How does a small helical protein grip a surface that is mostly grease? This site, on an SRPBCC family protein from Actinomycetes, spreads aromatic and aliphatic side chains across strands, loops and helices, with a few charged residues among them. A binder has to cover those nonpolar groups without colliding with them and find partners for any polar groups it buries.

The target sequence is: MTFEPATQRIDRVSIVDAPIDAVWATVTSPEGINAELRPYLKMTVPGPFRGRTIADIEPGTRLGRSYFLLFGAVPIDFDDITVAEIDPGRRFREQSTMMSMSRWVHERTLRPLGEDRTEVVDAVSFVPRLPMGLIPGWGAVLRACLSFLFGHRHRRLQAHLAGSGPGADR

The starting design, a 67-residue minibinder, is: MSEDDDDLTDEEFKQASGKQFVEALADLASGPKNAEKAKKQLKDIVAPYVSDDDFEKFYSAIKKELS

Predicted starting complex, target first:
């Protein structure tokens, strides 16, 4: 008897007071991604991604395994990363499997709001991996953790890039 | 060695106690009567690495999202 848990979904939208090119450079770099995750998670960087950005990766390339370290110290998950799609300067889609998820899709889209602001949209869908996915409420716990994390990521991104242009402080 | 912390094997990952954290999170899913025990377990696992304030922010946010 095979059971597959329901697909869970998370969406997050916010505005970052920075030009779209600055946001794109940040959100596609390992350093920028880790700046979004700090202090709750550290993402390790697999060799093929080291020293590069998502924008440098040919779609369909398997980047290797990233580990997620809770508070920078306790490994709690991993992500076998594949960059599935890129629209340079605008959007990327990761399609992966994780220890906690049998299916993970994360799409981040940027839209310019004039010259000094950028709308950032995250759309995530996932399927919790069995056998944990059979536990009632586990999907809700995962969704709660991820909702917190993506809210935090957006606040970190906003804070990190605030004032990247002189006019942004007016 | 310390500079290679980013290159974990699956066996090293298993040995690093991350499963205990995931199990404590699962206890949180079991209902409110397990919440205080789960919180203590989560805190004990991360206490060497994180301030009490940062843990409380994390935990409070998770509880808010679950409600």
């Amino acid at each position: 008897m095979t059971f597959e848990p329901a697909t869970q979904r998370i969406d997050r939208v916010s505005i970052v007071d920075a030009p779209i090119d600055a946001v794109w450079a940040t959100v596609t770099s390992p350093e920028g991604i880790n700046a979004e995750l700090r202090p709750y998670l550290k993402m390790t960087v697999p060799g093929p991604f080291r020293g590069r950005t998502i924008a440098d990766i040919e779609p369909g390339t398997r980047l290797g395994r990233s580990y997620f370290l809770l508070f920078g110290a306790v490994p709690i998950d991993f992500d076998d990363i594949t960059v599935a799609e890129i629209d340079p300067g605008r959007r990327f889609r990761e399609q992966s499997t994780m220890m906690s998820m049998s299916r993970w899709v994360h799409e981040r889209t940027l839209r310019p709001l004039g010259e000094d602001r950028t709308e950032v949209v995250d759309a995530v869908s996932f399927v919790p991996r069995l056998p944990m996915g059979l536990i009632p409420g586990w999907g809700a716990v995962l969704r709660a953790c991820l909702s917190f994390l993506f809210g935090h990521r957006h606040r970190r991104l906003q804070a990190h890039l605030a004032g990247s242009g002189p006019g942004a402080d007016r | 060695m310390s500079e290679d912390d980013d290159d974990l094997t699956d066996e090293e990952f298993k040995q690093a106690s991350g499963k205990q954290f995931v199990e404590a999170l699962a206890d949180l899913a079991s209902g409110p009567k397990n919440a205080e025990k789960a919180k203590k377990q989560l805190k004990d696992i991360v206490a060497p690495y994180v301030s009490d304030d940062d843990f409380e922010k994390f935990y409070s946010a998770i509880k808010k999202e679950l409600s």

All structures and changes in binding described here are predictions of a computational model, not experimental observations. Each candidate is made from the best design so far and compared with it, and every mutation is in the binder.

Q: What happens when K57F puts an aromatic ring in place of a lysine in helix 4?

A: It is predicted to be neutral. Lysine only grazes target Y40, whereas phenylalanine lies against target F148. Binder I62 also gains target A144, but binder D6, A29 and I45 lose contacts, which may offset the gains. The starting design stays.

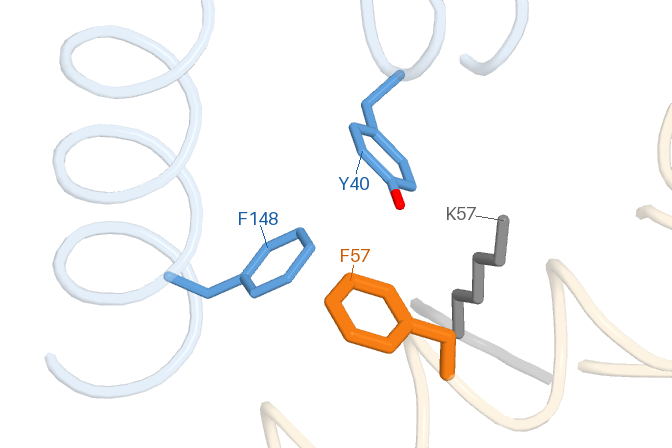
K57F is shown with the old side chain in gray, the new one in orange, and target Y40 and F148 in blue. Dashes in these pictures mark polar contacts in a single prediction; some don't hold up in repeat predictions, and the text doesn't count them.

Q: How does S17M, in the loop between helices 1 and 2, fare?

A: Predicted affinity is about the same. Serine hardly reaches target V74, while the longer methionine meets target M99, and binder G18 gains a backbone hydrogen bond with target P75. Binder V22, I45 and V46 give up nonpolar contacts, however, so this looks like an even trade. It is not kept.

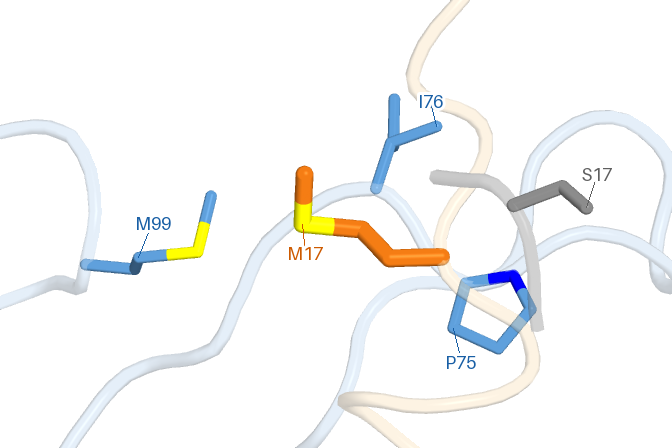
S17M is shown with target P75, I76 and M99.

Q: What does L66A do at the end of helix 4?

A: It brings a predicted loss. Leucine covers target A140, V141 and A144, but alanine only brushes A144, and binder L25 loses target C145. A methyl group is probably too small to cover this nonpolar helix face. L66 stays.

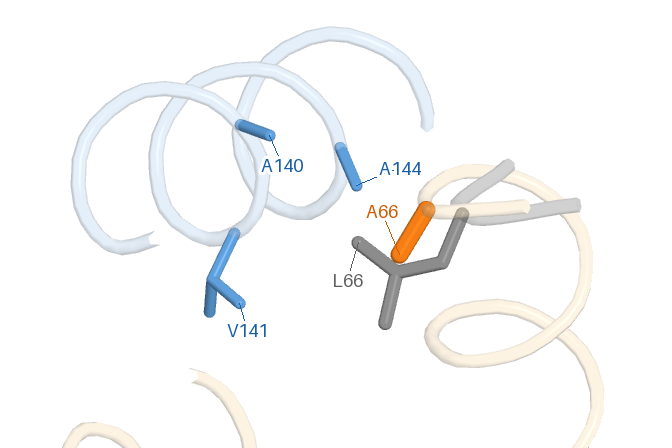
L66A is shown with target A140, V141 and A144.

Q: What follows from A29K in helix 2?

A: It is predicted to be damaging. Alanine sits against target G137 and V141, and with lysine the model cannot place the binder reliably. Glycine has no side chain and lets a partner come close, so there may be little room here, though the charge could also be at fault.

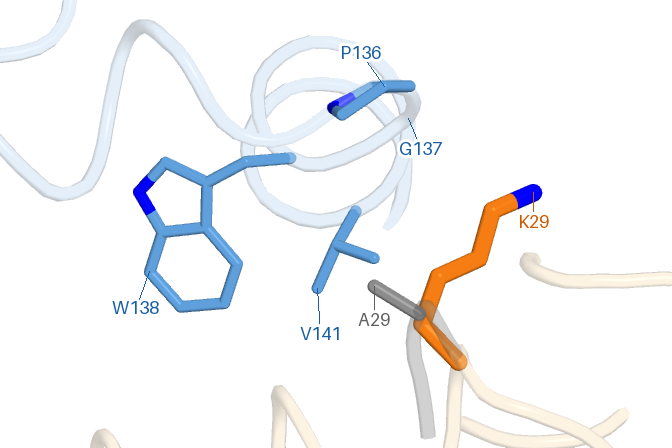
A29K is shown with target P136, G137, W138 and V141.

Q: One turn earlier in helix 2, what is the effect of L25F?

A: It is predicted to be tolerated. Phenylalanine touches target W138, V141 and C145, just as leucine does. In this design the nonpolar patch seems to accept either shape, and L25 is retained.

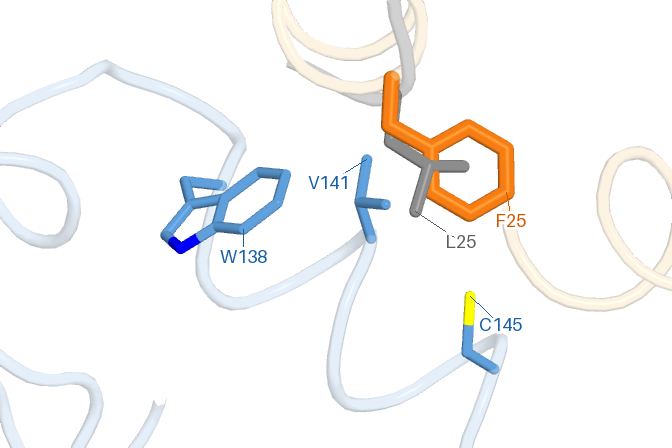
L25F is shown with target W138, V141 and C145.

Q: What comes of L8I in the N-terminal loop?

A: Predicted binding is essentially unchanged. Isoleucine keeps leucine's contacts with target Y67 and P75, although the backbone hydrogen bond to Y67 disappears, as do contacts made by binder D6, A29 and F58. That bond appears dispensable, but the mutation offers no advantage and is left behind.

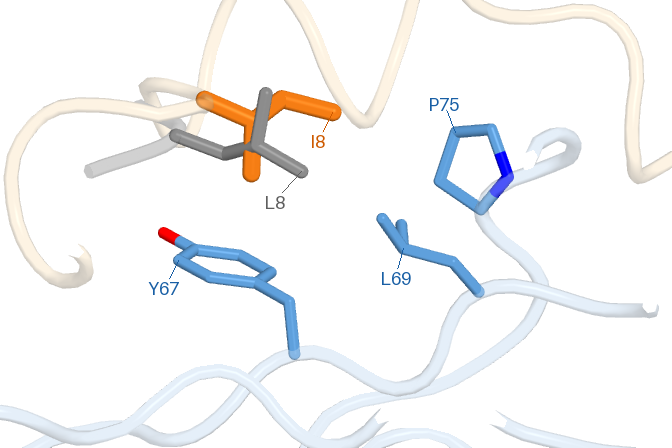
L8I is shown with target Y67, L69 and P75.

Q: How does the design respond to E65H in helix 4?

A: The mutation is predicted to be neutral. Glutamate rests against target A144 and S147, and histidine keeps only A144. The glutamate has no salt bridge to lose here, which may be why its charge matters little. E65 remains.

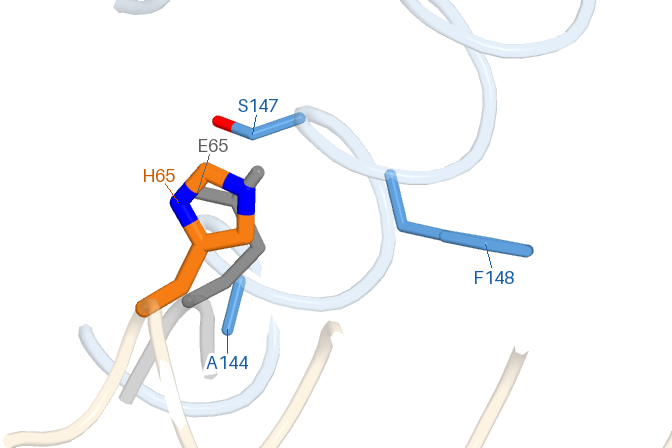
E65H is shown with target A144, S147 and F148.

Q: What happens when D7N removes a negative charge from the N-terminal loop?

A: It is predicted to be tolerated. Aspartate forms a salt bridge with target R50, whereas asparagine only skims target V45 and R50. Ion pairs exposed to water often contribute little, which may be the case here. The starting design is still the best so far.

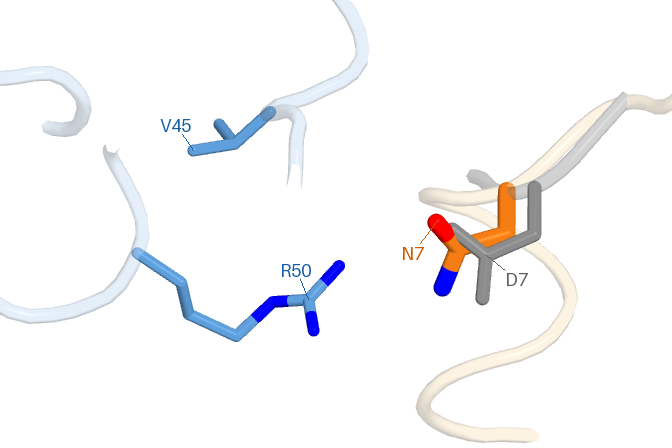
D7N is shown with target V45 and R50.

Q: What is the result of F13I in helix 1?

A: Predicted affinity holds about level. Phenylalanine contacts target Y67, P75, I76, D77, F78 and M99, while isoleucine has no lasting partner and the binder shifts. In the new pose, binder E65 forms a salt bridge with target R143, and binder A29 and Y49 gain nonpolar contacts. These may compensate, so the result need not mean the ring is idle. F13 is kept.

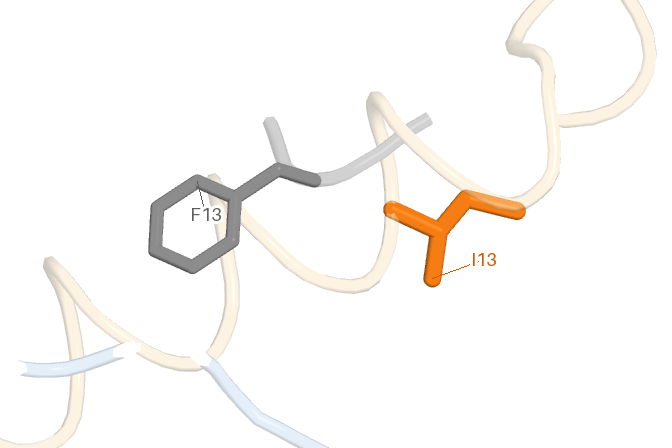
F13I is shown with the old binder laid onto the new pose and no target residue close enough to draw.

Q: Back in helix 4, what does L66D do?

A: It is predicted to be deleterious. Leucine's contacts with target A140, V141 and A144 give way to an uncertain placement of the binder. Those residues offer a carboxylate no charged partner. Taken with L66A, this suggests that the position needs nonpolar bulk.

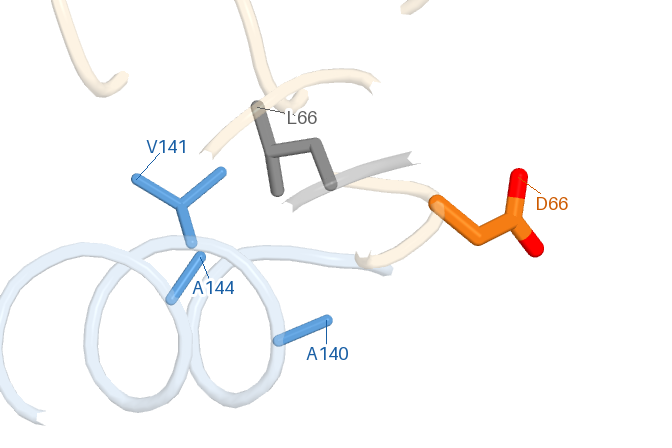
L66D is shown with target A140, V141 and A144.

Q: How does A29R fare in helix 2?

A: Predicted affinity is lower. As with lysine, replacing the alanine that faces target G137 and V141 leaves no dependable model of the complex. Both replacements are long and positive, so size and charge cannot yet be told apart.

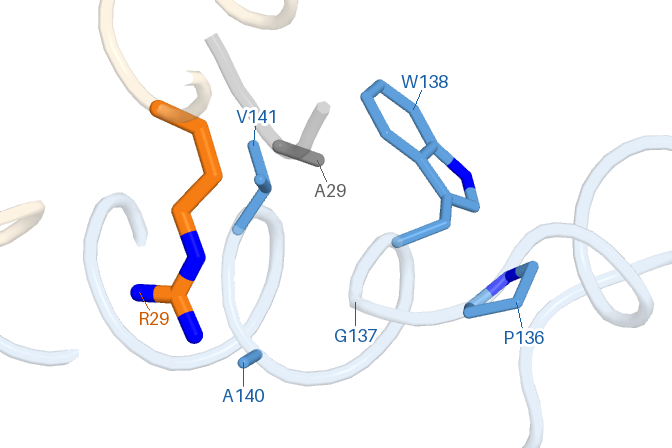
A29R is shown with target P136, G137, W138, A140 and V141.

Q: And what of A29M, with an uncharged side chain?

A: This too is a predicted loss. The binder's position is again uncertain once the alanine against target G137 and V141 is gone. Methionine is nonpolar, so length is the likeliest problem shared by all three replacements. A29 stays.

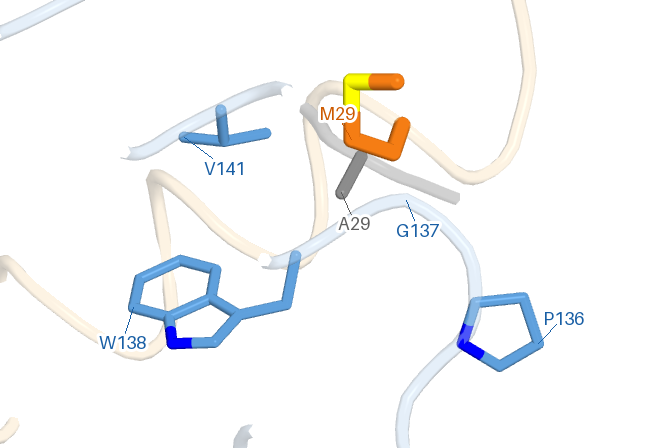
A29M is shown with target P136, G137, W138 and V141.

Q: What does A16Y do in helix 1?

A: It is predicted to be damaging. Alanine touches target P75, but tyrosine finds no consistent contact with the target. The ring may be unable to fit where the methyl group sits, so it is not adopted.

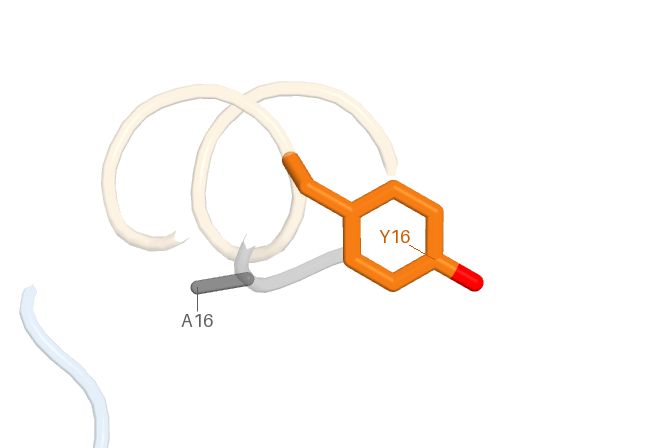
A16Y is shown with the old binder laid onto the new pose and no target residue near enough to draw.

Q: What is the effect of A61G in helix 4?

A: It brings a large predicted gain. Alanine presses against target F148, which glycine scarcely touches. Binder E65 now meets F148, binder F58 trades F148 for target L70, and binder L28 gains target V141, while binder V22 loses target W138. Glycine usually destabilizes a helix, but removing the methyl group may let this one settle better against the target. This candidate becomes the best design so far.

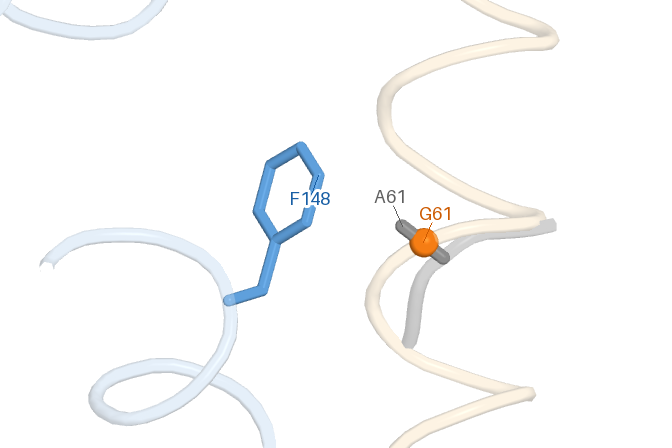
A61G is shown with target F148.

Q: With G61 in place, how does the loop mutation S17Y fare?

A: It is predicted to be beneficial. Serine makes only glancing contact with target P75, whereas tyrosine lies against target I76 and M99. Binder L8 loses its backbone hydrogen bond to target Y67, and binder I45 loses target V74. Methionine also reached M99 without a predicted gain, so the broad ring's coverage of I76 may be what counts, although methionine was tried without G61. S17Y is carried forward.

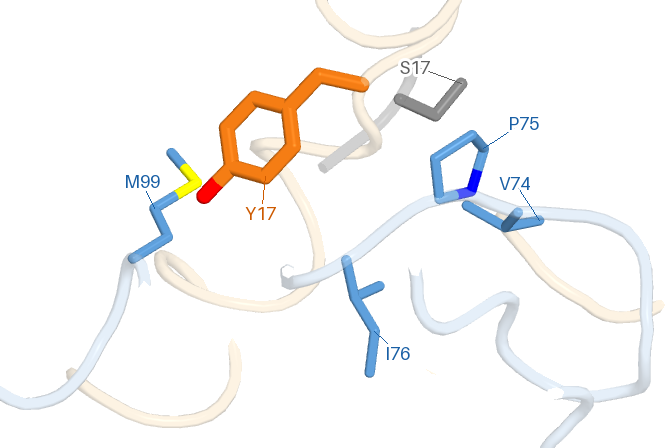
S17Y is shown with target V74, P75, I76 and M99.

Q: What does L25F do in the design carrying S17Y/A61G?

A: Predicted affinity is much lower. Phenylalanine again keeps leucine's contacts with target W138, V141 and C145, and binder I45 regains target V74, so the contacts do not explain the loss. Since the same mutation is tolerated in the starting design, the altered fit may leave less room for a rigid ring. L25 is retained.

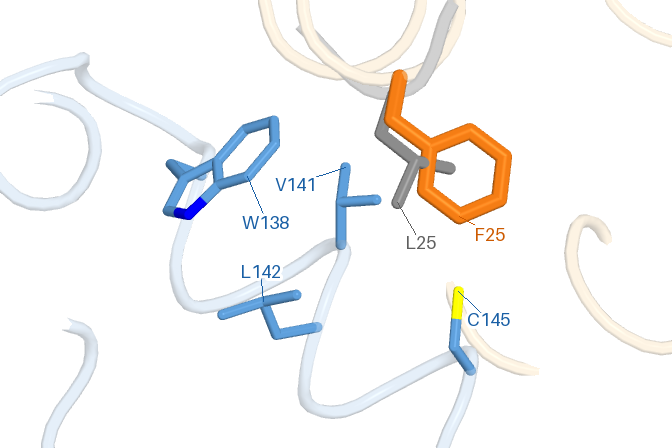
L25F is shown with target W138, V141, L142 and C145.

The best design overall carries S17Y/A61G. It is predicted to bind far better than the start, and its interface is modelled with confidence.

Its sequence is: MSEDDDDLTDEEFKQAYGKQFVEALADLASGPKNAEKAKKQLKDIVAPYVSDDDFEKFYSGIKKELS

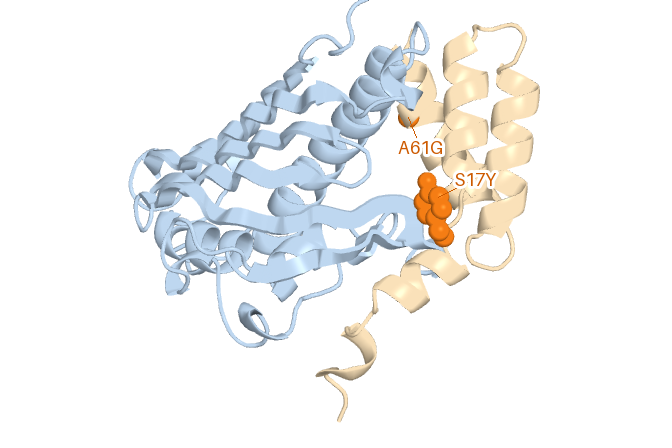
The whole final complex is shown with the target in pale blue, the binder in pale orange and the side chains that differ from the start as orange spheres.

For this target, the predictions favor nonpolar coverage with carefully matched side-chain sizes. Over the target's helical face, binder positions 25 and 66 suit leucine, position 29 needs to stay small opposite target G137, and position 61 does best as glycine beside target F148. Over the strands, they favor alanine at binder position 16 against target P75 and tyrosine at 17 against target I76 and M99. Binder F13 makes broad contact there, although a shifted pose can manage without it. Binder F21, V46, Y49, V50, F58 and I62 complete the modelled nonpolar interface, but are not varied here.

The charges at binder positions 7 and 65 appear less important. The predictions argue against long side chains at 29, tyrosine at 16, a small or charged residue at 66, and phenylalanine at 25 once Y17 and G61 are present.